# Side-chain choices in a minibinder for cytochrome c4

The target is cytochrome c4, an electron-transfer protein from Gammaproteobacteria.

Target sequence: MKKRPIVQSLLIAGSMVLSGAAFAVTPSATMLGNTCAGCHGTNGSSNGPATPSLAGISTEYFIDAMAEYKEGTRPSTIMTRIAKGYTDEEVKLMASFFAEKKLKSIDQGANAKKARAGKKLHKKYCEKCHEDGGRSSEDDAGILASQMMPYLRATMQDFTSGGREMPKKMKKKVDNLKKSKGNKGMDQLIHYYGSQR

The site combines two helical stretches with their neighbouring loops. The binder has 80 residues and is built around three helices.

Starting binder sequence: MLSIKEFDGLSKKEQLDYHFDYRAEGWRREIKNSSKEMAEELLDAFGKLLKVIFRAAKVDDDPDLYEKYDRLKAEAEKLN

Backbone model:
């Protein structure tokens, strides 16, 4: 949908045949980012329990995730309904807003023994792409460190059930992890990421 | 919070109501923990989000949800 110029209303004095051409006011990145705050927390730092944090997610990851919600190719409880209400331009602005935010973590009560075991599994299976203990968004990787543990569980179930596609390299690593450590290993990983502060 | 299976079993209207109620609590928390200026910005953003949700869901405006929003707005004035 094209923006409406406002300029022409200044020159027409007598008849208001043309609806006043107002510029379509694109909300600021801050206003758009703030529309997410009630669920995802102010600046995208979630207070849980399951709604994911958005702070520090790369612009490309955010844009792709929102496009997948709009298309219905990424499972969600409500994000598909929300994503369809934003234009692609608005999504890009929201992406720029969150990419600059620092995540403020919460204590999720992660189990320390499971987190220590999960650290080893992260290093072996996940670190090459999810760098810095899962804190990095480089190469448009999703941020895993300090992410809400119920969200991580739901996401892994979506991936392993086939409801959400994994990149081929990630699928190979996840399959190898499951073969070696089963569901216990997945749980240990989730505790590792949830324990990060 | 409902499990994914429990939520998927709700009607479309029930799903919207559930997410509004969950979001209203989240908005109260963010508003309570913010400056007066930020709280006003957050409340304005929630009003815009509500319109986005109705348009995206392709449903008629729900006066019940607008009334819930008006109550949240009144609560926000008491918090600040």
């Amino acid at each position: 949908m094209k923006k409406r110029p406002i300029v022409q209303s200044l020159l027409i004095a007598g008849s208001m045949v043309l609806s006043g051409a107002a510029f379509a006011v694109t909300p600021s990145a801050t206003m758009l980012g703030n529309t997410c705050a009630g669920c995802h927390g102010t600046n995208g730092s979630s207070n849980g329990p399951a709604t994911p944090s958005l702070a520090g997610i790369s612009t490309e990851y955010f844009i792709d995730a929102m496009a997948e919600y709009k298309e219905g190719t990424r499972p969600s409880t409500i994000m598909t309904r929300i994503a369809k209400g934003y234009t692609d331009e608005e999504v890009k602005l929201m992406a720029s807003f969150f990419a600059e935010k620092k995540l403020k973590s919460i204590d999720q009560g992660a189990n320390a023994k499971k987190a220590r075991a999960g650290k080893k599994l992260h290093k072996k299976y996940c670190e090459k792409c999810h760098e810095d203990g899962g804190r990095s968004s480089e190469d448009d990787a999703g941020i895993l460190a300090s992410q809400m543990m119920p969200y991580l569980r739901a996401t892994m179930q979506d991936f392993t059930s086939g409801g959400r596609e994994m990149p081929k390299k990630m699928k190979k690593k996840v399959d190898n992890l499951k073969k070696s450590k089963g569901n216990k290993g997945m749980d240990q990983l989730i505790h590792y990421y949830g324990s990060q502060r | 919070m409902l499990s994914i299976k429990e939520f998927d079993g709700l009607s479309k209207k029930e799903q919207l109501d559930y997410h509004f109620d969950y979001r209203a609590e989240g908005w109260r928390r963010e508003i309570k923990n913010s400056s007066k200026e930020m709280a006003e910005e957050l409340l304005d953003a929630f009003g815009k989000l509500l319109k986005v949700i109705f348009r995206a869901a392709k449903v008629d405006d729900d006066p019940d949800l607008y009334e819930k929003y008006d109550r949240l707005k009144a609560e926000a004035e008491k918090l600040n």

All structures and binding effects here come from computation, not measurement. Each variant carries a mutation in the binder and is compared with the working design, the best sequence up to that point.

## 1. E30M

Binder E30, in helix 2, lies against target G41 and hydrogen-bonds to T42 and N47. For binding to the target, E30M is predicted to be detrimental. The variant cannot be placed reliably on the target, so its contacts are unknown. A long nonpolar side chain may sit poorly against this polar loop. The working design keeps E30.

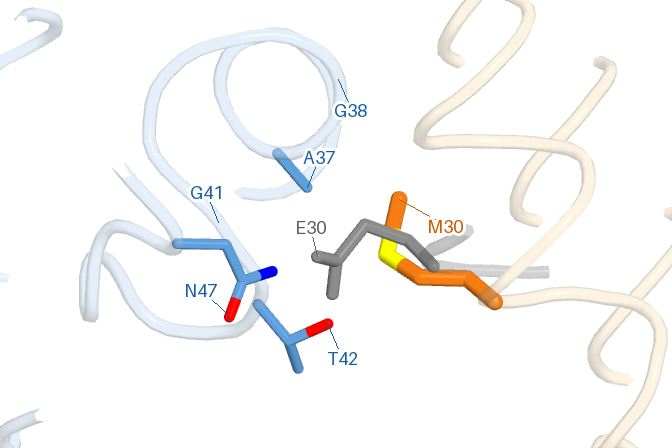
E30M near target G41, T42 and N47, with the old side chain gray, the new one orange and target residues blue. Only one of the repeated predictions is pictured each time, with dashes for its possible hydrogen bonds; the text follows the consensus of the predictions, so the two can differ.

## 2. E41P

Binder E41, in helix 3, only grazes target N34. Carrying E41P, the binder forms a modelled interaction that roughly matches that of the working design. Proline grazes the same residue, while binder L42 loses its contact with it. Proline often disrupts helices, but is perhaps tolerated this early in one. E41 stays.

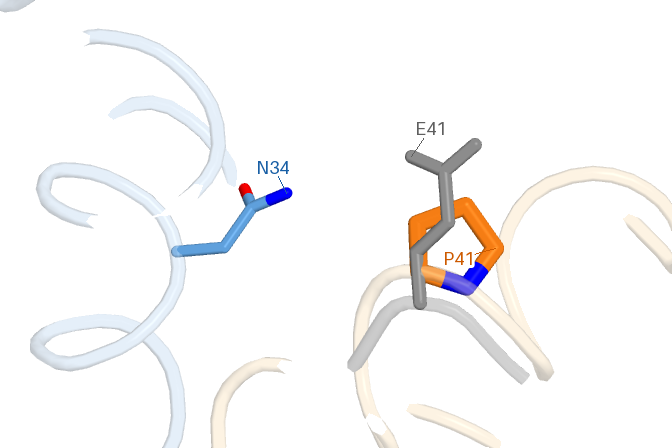
E41P beside target N34.

## 3. E30G

This mutation removes the binder side chain that meets target G41, T42 and N47. Swapping in E30G is expected to leave an about equally good binder. Glycine makes no lasting contact and the binder shifts, losing packing against target P27, N34 and I78. The glutamate's hydrogen bonds thus seem dispensable, and their loss alone is unlikely to explain the methionine result. E30 is retained.

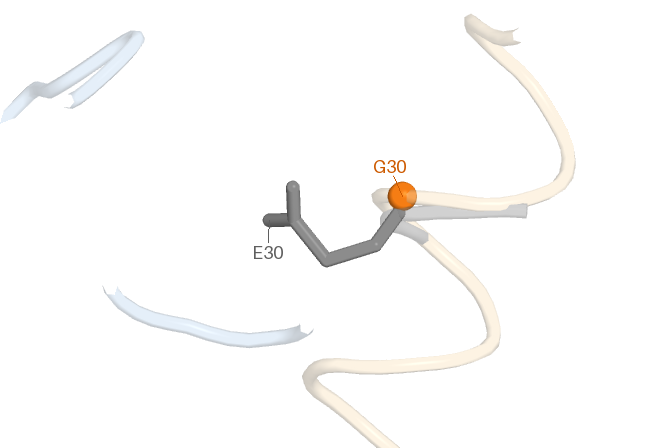
E30G, with the old binder laid onto the new pose and no target residue near enough to draw.

## 4. R23A

Binder R23, in helix 2, rests against target C39, I78 and I82. The R23A variant gains a great deal of predicted affinity. Alanine only brushes target G38 and C39, but binder H19 now packs against and hydrogen-bonds to target T77, and binder D62 forms a salt bridge with target R81.

A bulky, charged arginine probably suits this nonpolar patch poorly, and removing it may let the surrounding interface settle. R23A enters the working design.

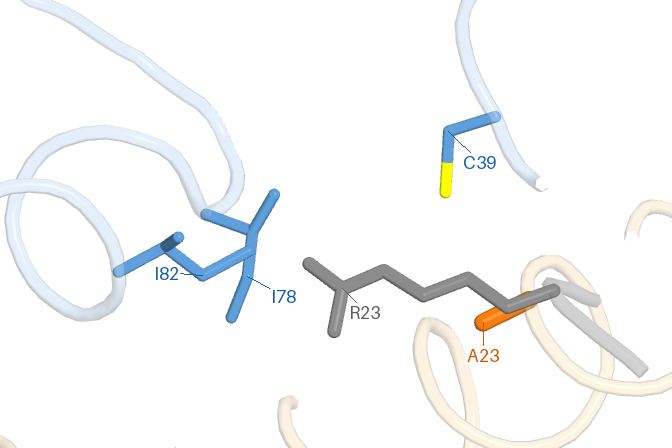
R23A with target C39, I78 and I82.

## 5. L49N

Binder L49, in helix 3, makes only light contact with target T35 and Y86. L49N is computed to be strongly detrimental to binding. Asparagine touches the same residues just as lightly. Elsewhere, binder H19 leaves target T77 and binder Y22 loses a hydrogen bond to the backbone of target G48, although new packing appears at target T77, R81 and I82.

The local contacts do not explain so large an effect. A nonpolar residue here may support the binder's own helix packing. L49 stays.

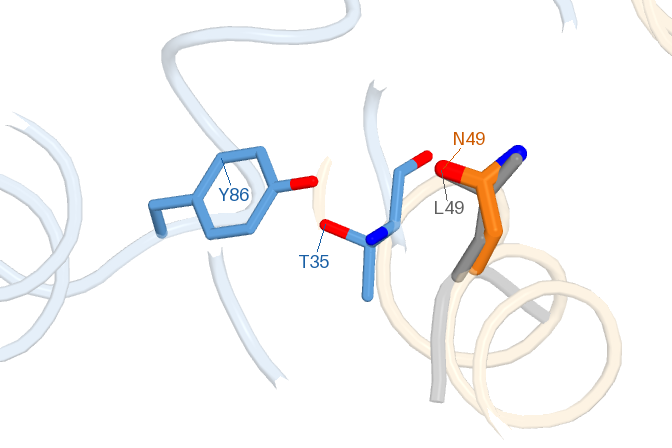
L49N near target T35 and Y86.

## 6. A56L

Binder A56, in helix 3, sits just within reach of target R81, K84 and G85. With A56L, the predicted interaction is far weaker than that of the working design. Leucine presses against those residues and target I82, but the salt bridge from binder R55 to target E90 disappears, as does packing at target P27 and T77. The larger side chain probably acts as a wedge, adding local contact at the expense of the wider fit. A56 is kept.

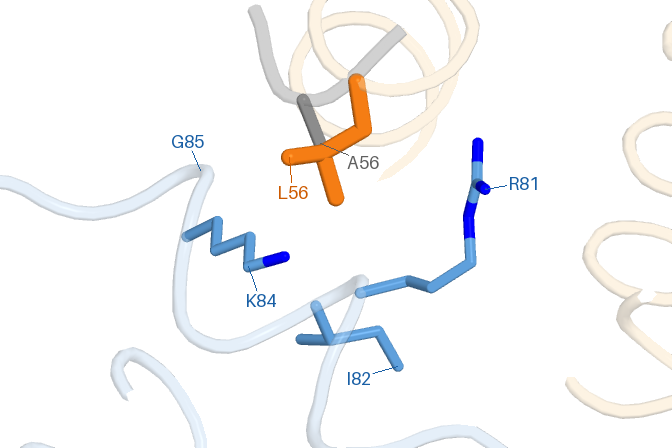
A56L with target R81, I82, K84 and G85.

## 7. H19I

Binder H19, in helix 2, hydrogen-bonds to target T77 and lies against both T77 and I78. Swapping in H19I is predicted to give a stronger binder. Isoleucine packs against target I78 and R81. Helix 1 also engages: binder I4 meets target T77, while binder F7 packs against target R81 and binder D8 forms a salt bridge with it. Among the contacts lost is the bridge from binder D62 to that arginine.

A nonpolar side chain plausibly suits target I78 and the hydrocarbon stem of R81 better than histidine does. H19I joins R23A in the working design.

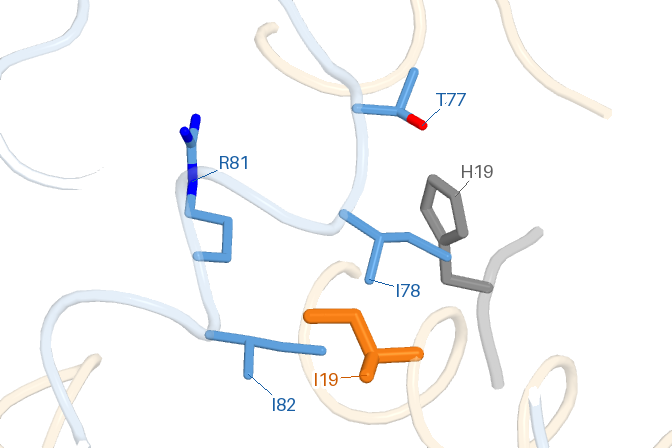
H19I with target T77, I78, R81 and I82.

## 8. V52W

Binder V52, in helix 3, sits against target G85 and Y86. The V52W variant loses predicted affinity. Tryptophan reaches target P27, L32, T35 and Y86, but binder K48 loses its packing against target T35 and its salt bridge to E90, and binder R55 no longer packs against target G85. The large ring seems to displace its neighbours, so the working design keeps valine.

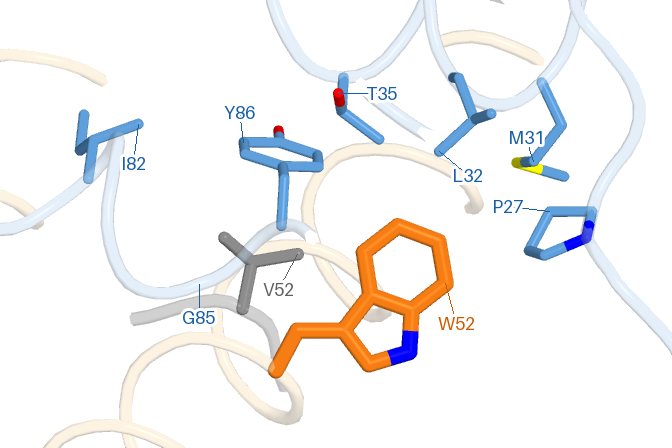
V52W among target P27, L32, T35, G85 and Y86.

## 9. R55E

Binder R55, in helix 3, contacts target G85, hydrogen-bonds to its backbone and forms a salt bridge with target E90. For binding, R55E is modelled as neutral. Of these contacts, glutamate keeps only the packing against G85. Tolerance of a charge reversal suggests that the bridge contributes little, perhaps because water competes for it. Its loss alone is therefore unlikely to explain A56L. R55 remains.

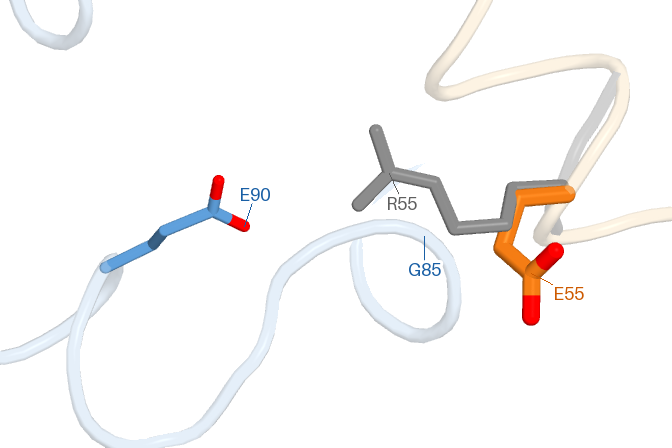
R55E beside target G85 and E90.

## 10. I19L

Binder I19 lies against target I78 and R81. Carrying I19L, the binder is expected to hold the target about as well as the working design does. Leucine keeps both contacts, and backbone hydrogen bonds appear from binder L2 and I4 to target T77. Aliphatic character seems to matter more here than where the side chain branches. I19 stays.

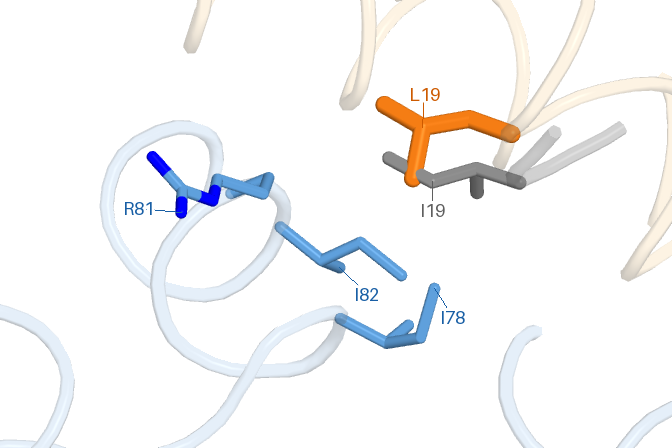
I19L with target I78, R81 and I82.

## 11. I4Q

Binder I4, in helix 1, rests on the target loop at P75, S76 and T77. Swapping in I4Q leaves predicted binding about as strong as before. Glutamine contacts only target S76, where it also hydrogen-bonds to the backbone. The polar contact may offset the reduced packing. The mutation is not carried forward.

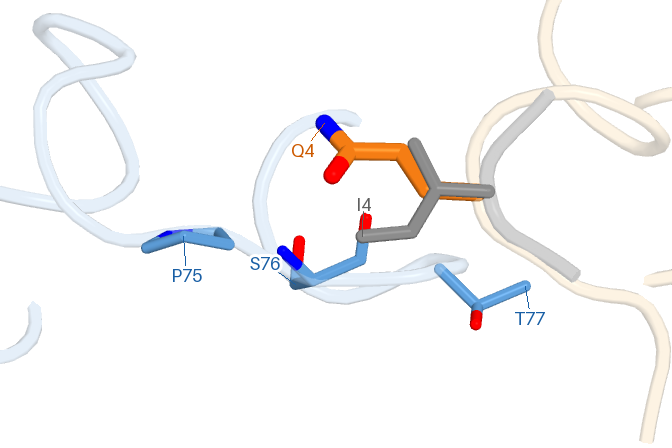
I4Q beside target P75, S76 and T77.

## 12. F7Q

Binder F7, in helix 1, leans on target T77 and R81. The F7Q variant keeps its predicted affinity. Glutamine still packs against target R81, and hydrogen-bonds to it and to the backbone of T77. As at binder position 4, polar contacts apparently can stand in for nonpolar ones. F7 is retained.

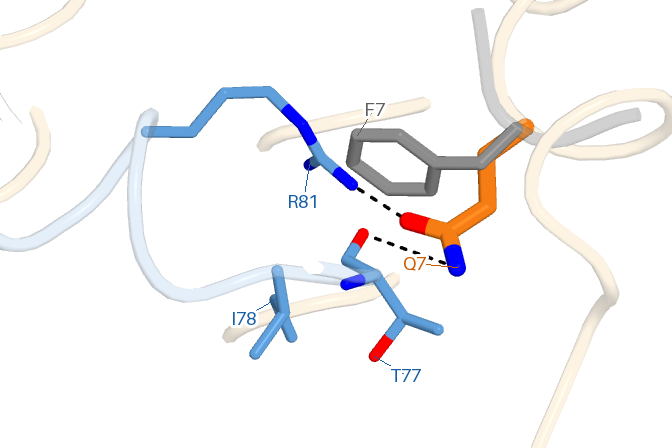
F7Q with target T77, I78 and R81.

## 13. R29Q

Binder R29, in helix 2, touches target N47. The computed effect of R29Q on binding is neutral. Glutamine has no persistent contact with the target, and the other contacts are unchanged, suggesting that the arginine adds little. The working design keeps R29.

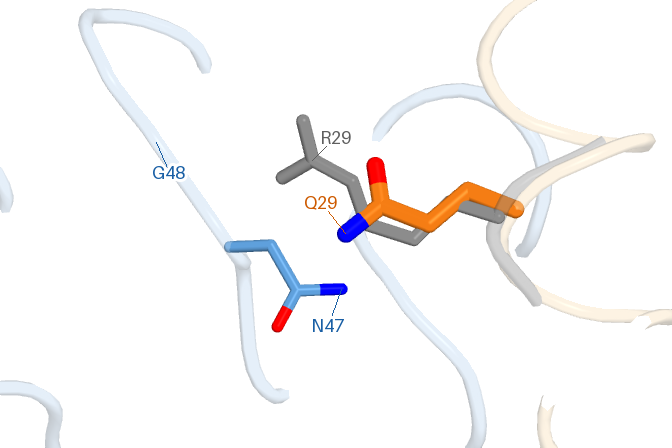
R29Q near target N47 and G48.

## 14. W27Y

Binder W27, in helix 2, lies over target G38. Carrying W27Y, the binder forms a predicted interaction stronger than that of the working design. Tyrosine covers target A37 and G38 and hydrogen-bonds to the backbone of N34 and T35.

Small target residues leave the backbone accessible, so tyrosine probably benefits from combining a flat ring with a hydroxyl that can reach it. W27Y joins H19I/R23A in the working design.

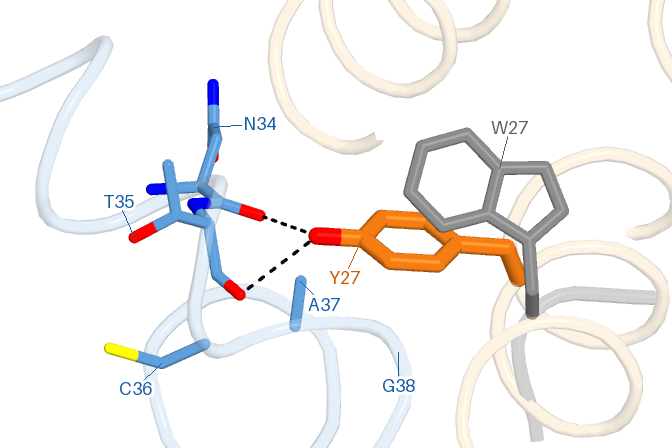
W27Y with target N34, T35, A37 and G38.

## 15. Y22F

Binder Y22, in helix 2, packs against target C39 and I78 and hydrogen-bonds to T51. Swapping in Y22F is predicted to leave a similarly good binder. Phenylalanine preserves the packing without the hydrogen bond. Here the ring probably does most of the work, so the value of a hydroxyl seems to depend on its setting. Y22 stays.

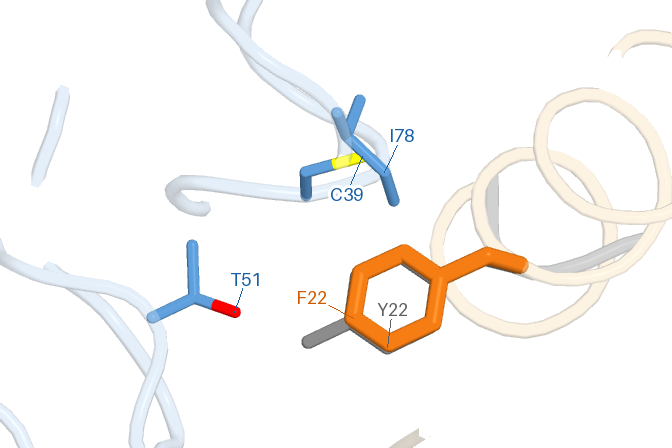
Y22F with target C39, T51 and I78.

## 16. F7Y

This mutation adds a hydroxyl to binder F7, whose ring meets target T77 and R81. The F7Y variant is expected to keep its affinity. Tyrosine holds both contacts. Binder M1 and L2 gain contacts with target T77, while binder Q15 and I19 lose theirs with target R81, and these changes may cancel. F7 remains.

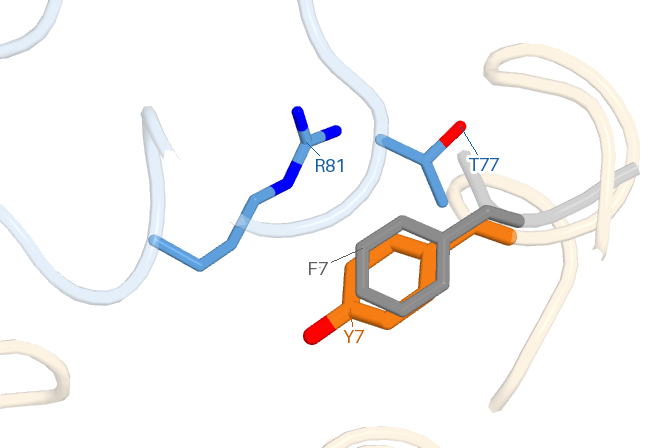
F7Y beside target T77 and R81.

## 17. L49F

In the working design, binder L49 skims target T35, I82 and Y86. For binding to the target, L49F is predicted to be neutral. Phenylalanine packs more fully against target T35 and I82, while binder I4, I19 and A56 each give up some contact. Together with L49N, this suggests that the position needs nonpolar character more than an exact shape. L49 is kept.

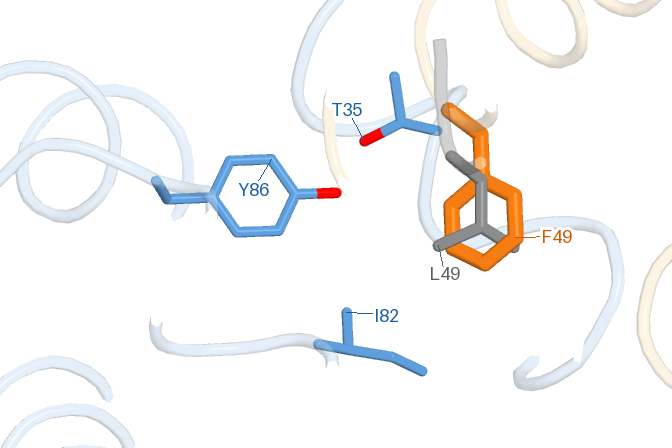
L49F with target T35, I82 and Y86.

## The resulting design

The best design overall is H19I/R23A/W27Y. It is predicted to bind far better than the starting design, and its interface is modelled with confidence.

Final binder sequence: MLSIKEFDGLSKKEQLDYIFDYAAEGYRREIKNSSKEMAEELLDAFGKLLKVIFRAAKVDDDPDLYEKYDRLKAEAEKLN

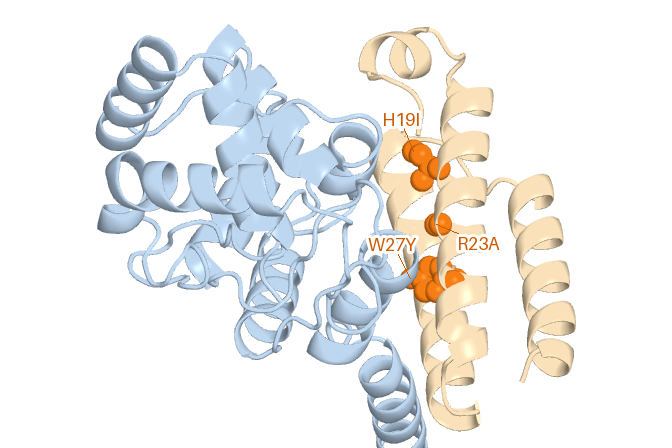
The whole final complex, with the target pale blue, the binder pale orange and the H19I/R23A/W27Y side chains as orange spheres.

## What this target wants from a binder

The predictions favor a helix 2 that fits closely against the target's nonpolar patch at C39, I78 and I82. That means a small residue such as alanine at binder position 23, isoleucine or leucine at 19, and a ring at 22, where tyrosine and phenylalanine serve equally. At binder position 27 they favor tyrosine, which covers target A37 and G38 while hydrogen-bonding to the nearby backbone.

On binder helix 3, they favor a nonpolar residue at 49 and compact side chains at 52 and 56, here valine and alanine. There is more freedom at binder positions 4, 7, 29, 41 and 55, where the mutations tried leave predicted binding about the same.

The binder residues to avoid are arginine at 23, asparagine at 49 and leucine at 56, which carry large predicted penalties, followed by tryptophan at 52 and methionine at 30. A side chain that touches more of this target does not necessarily help, and is best judged by how the whole interface fits around it.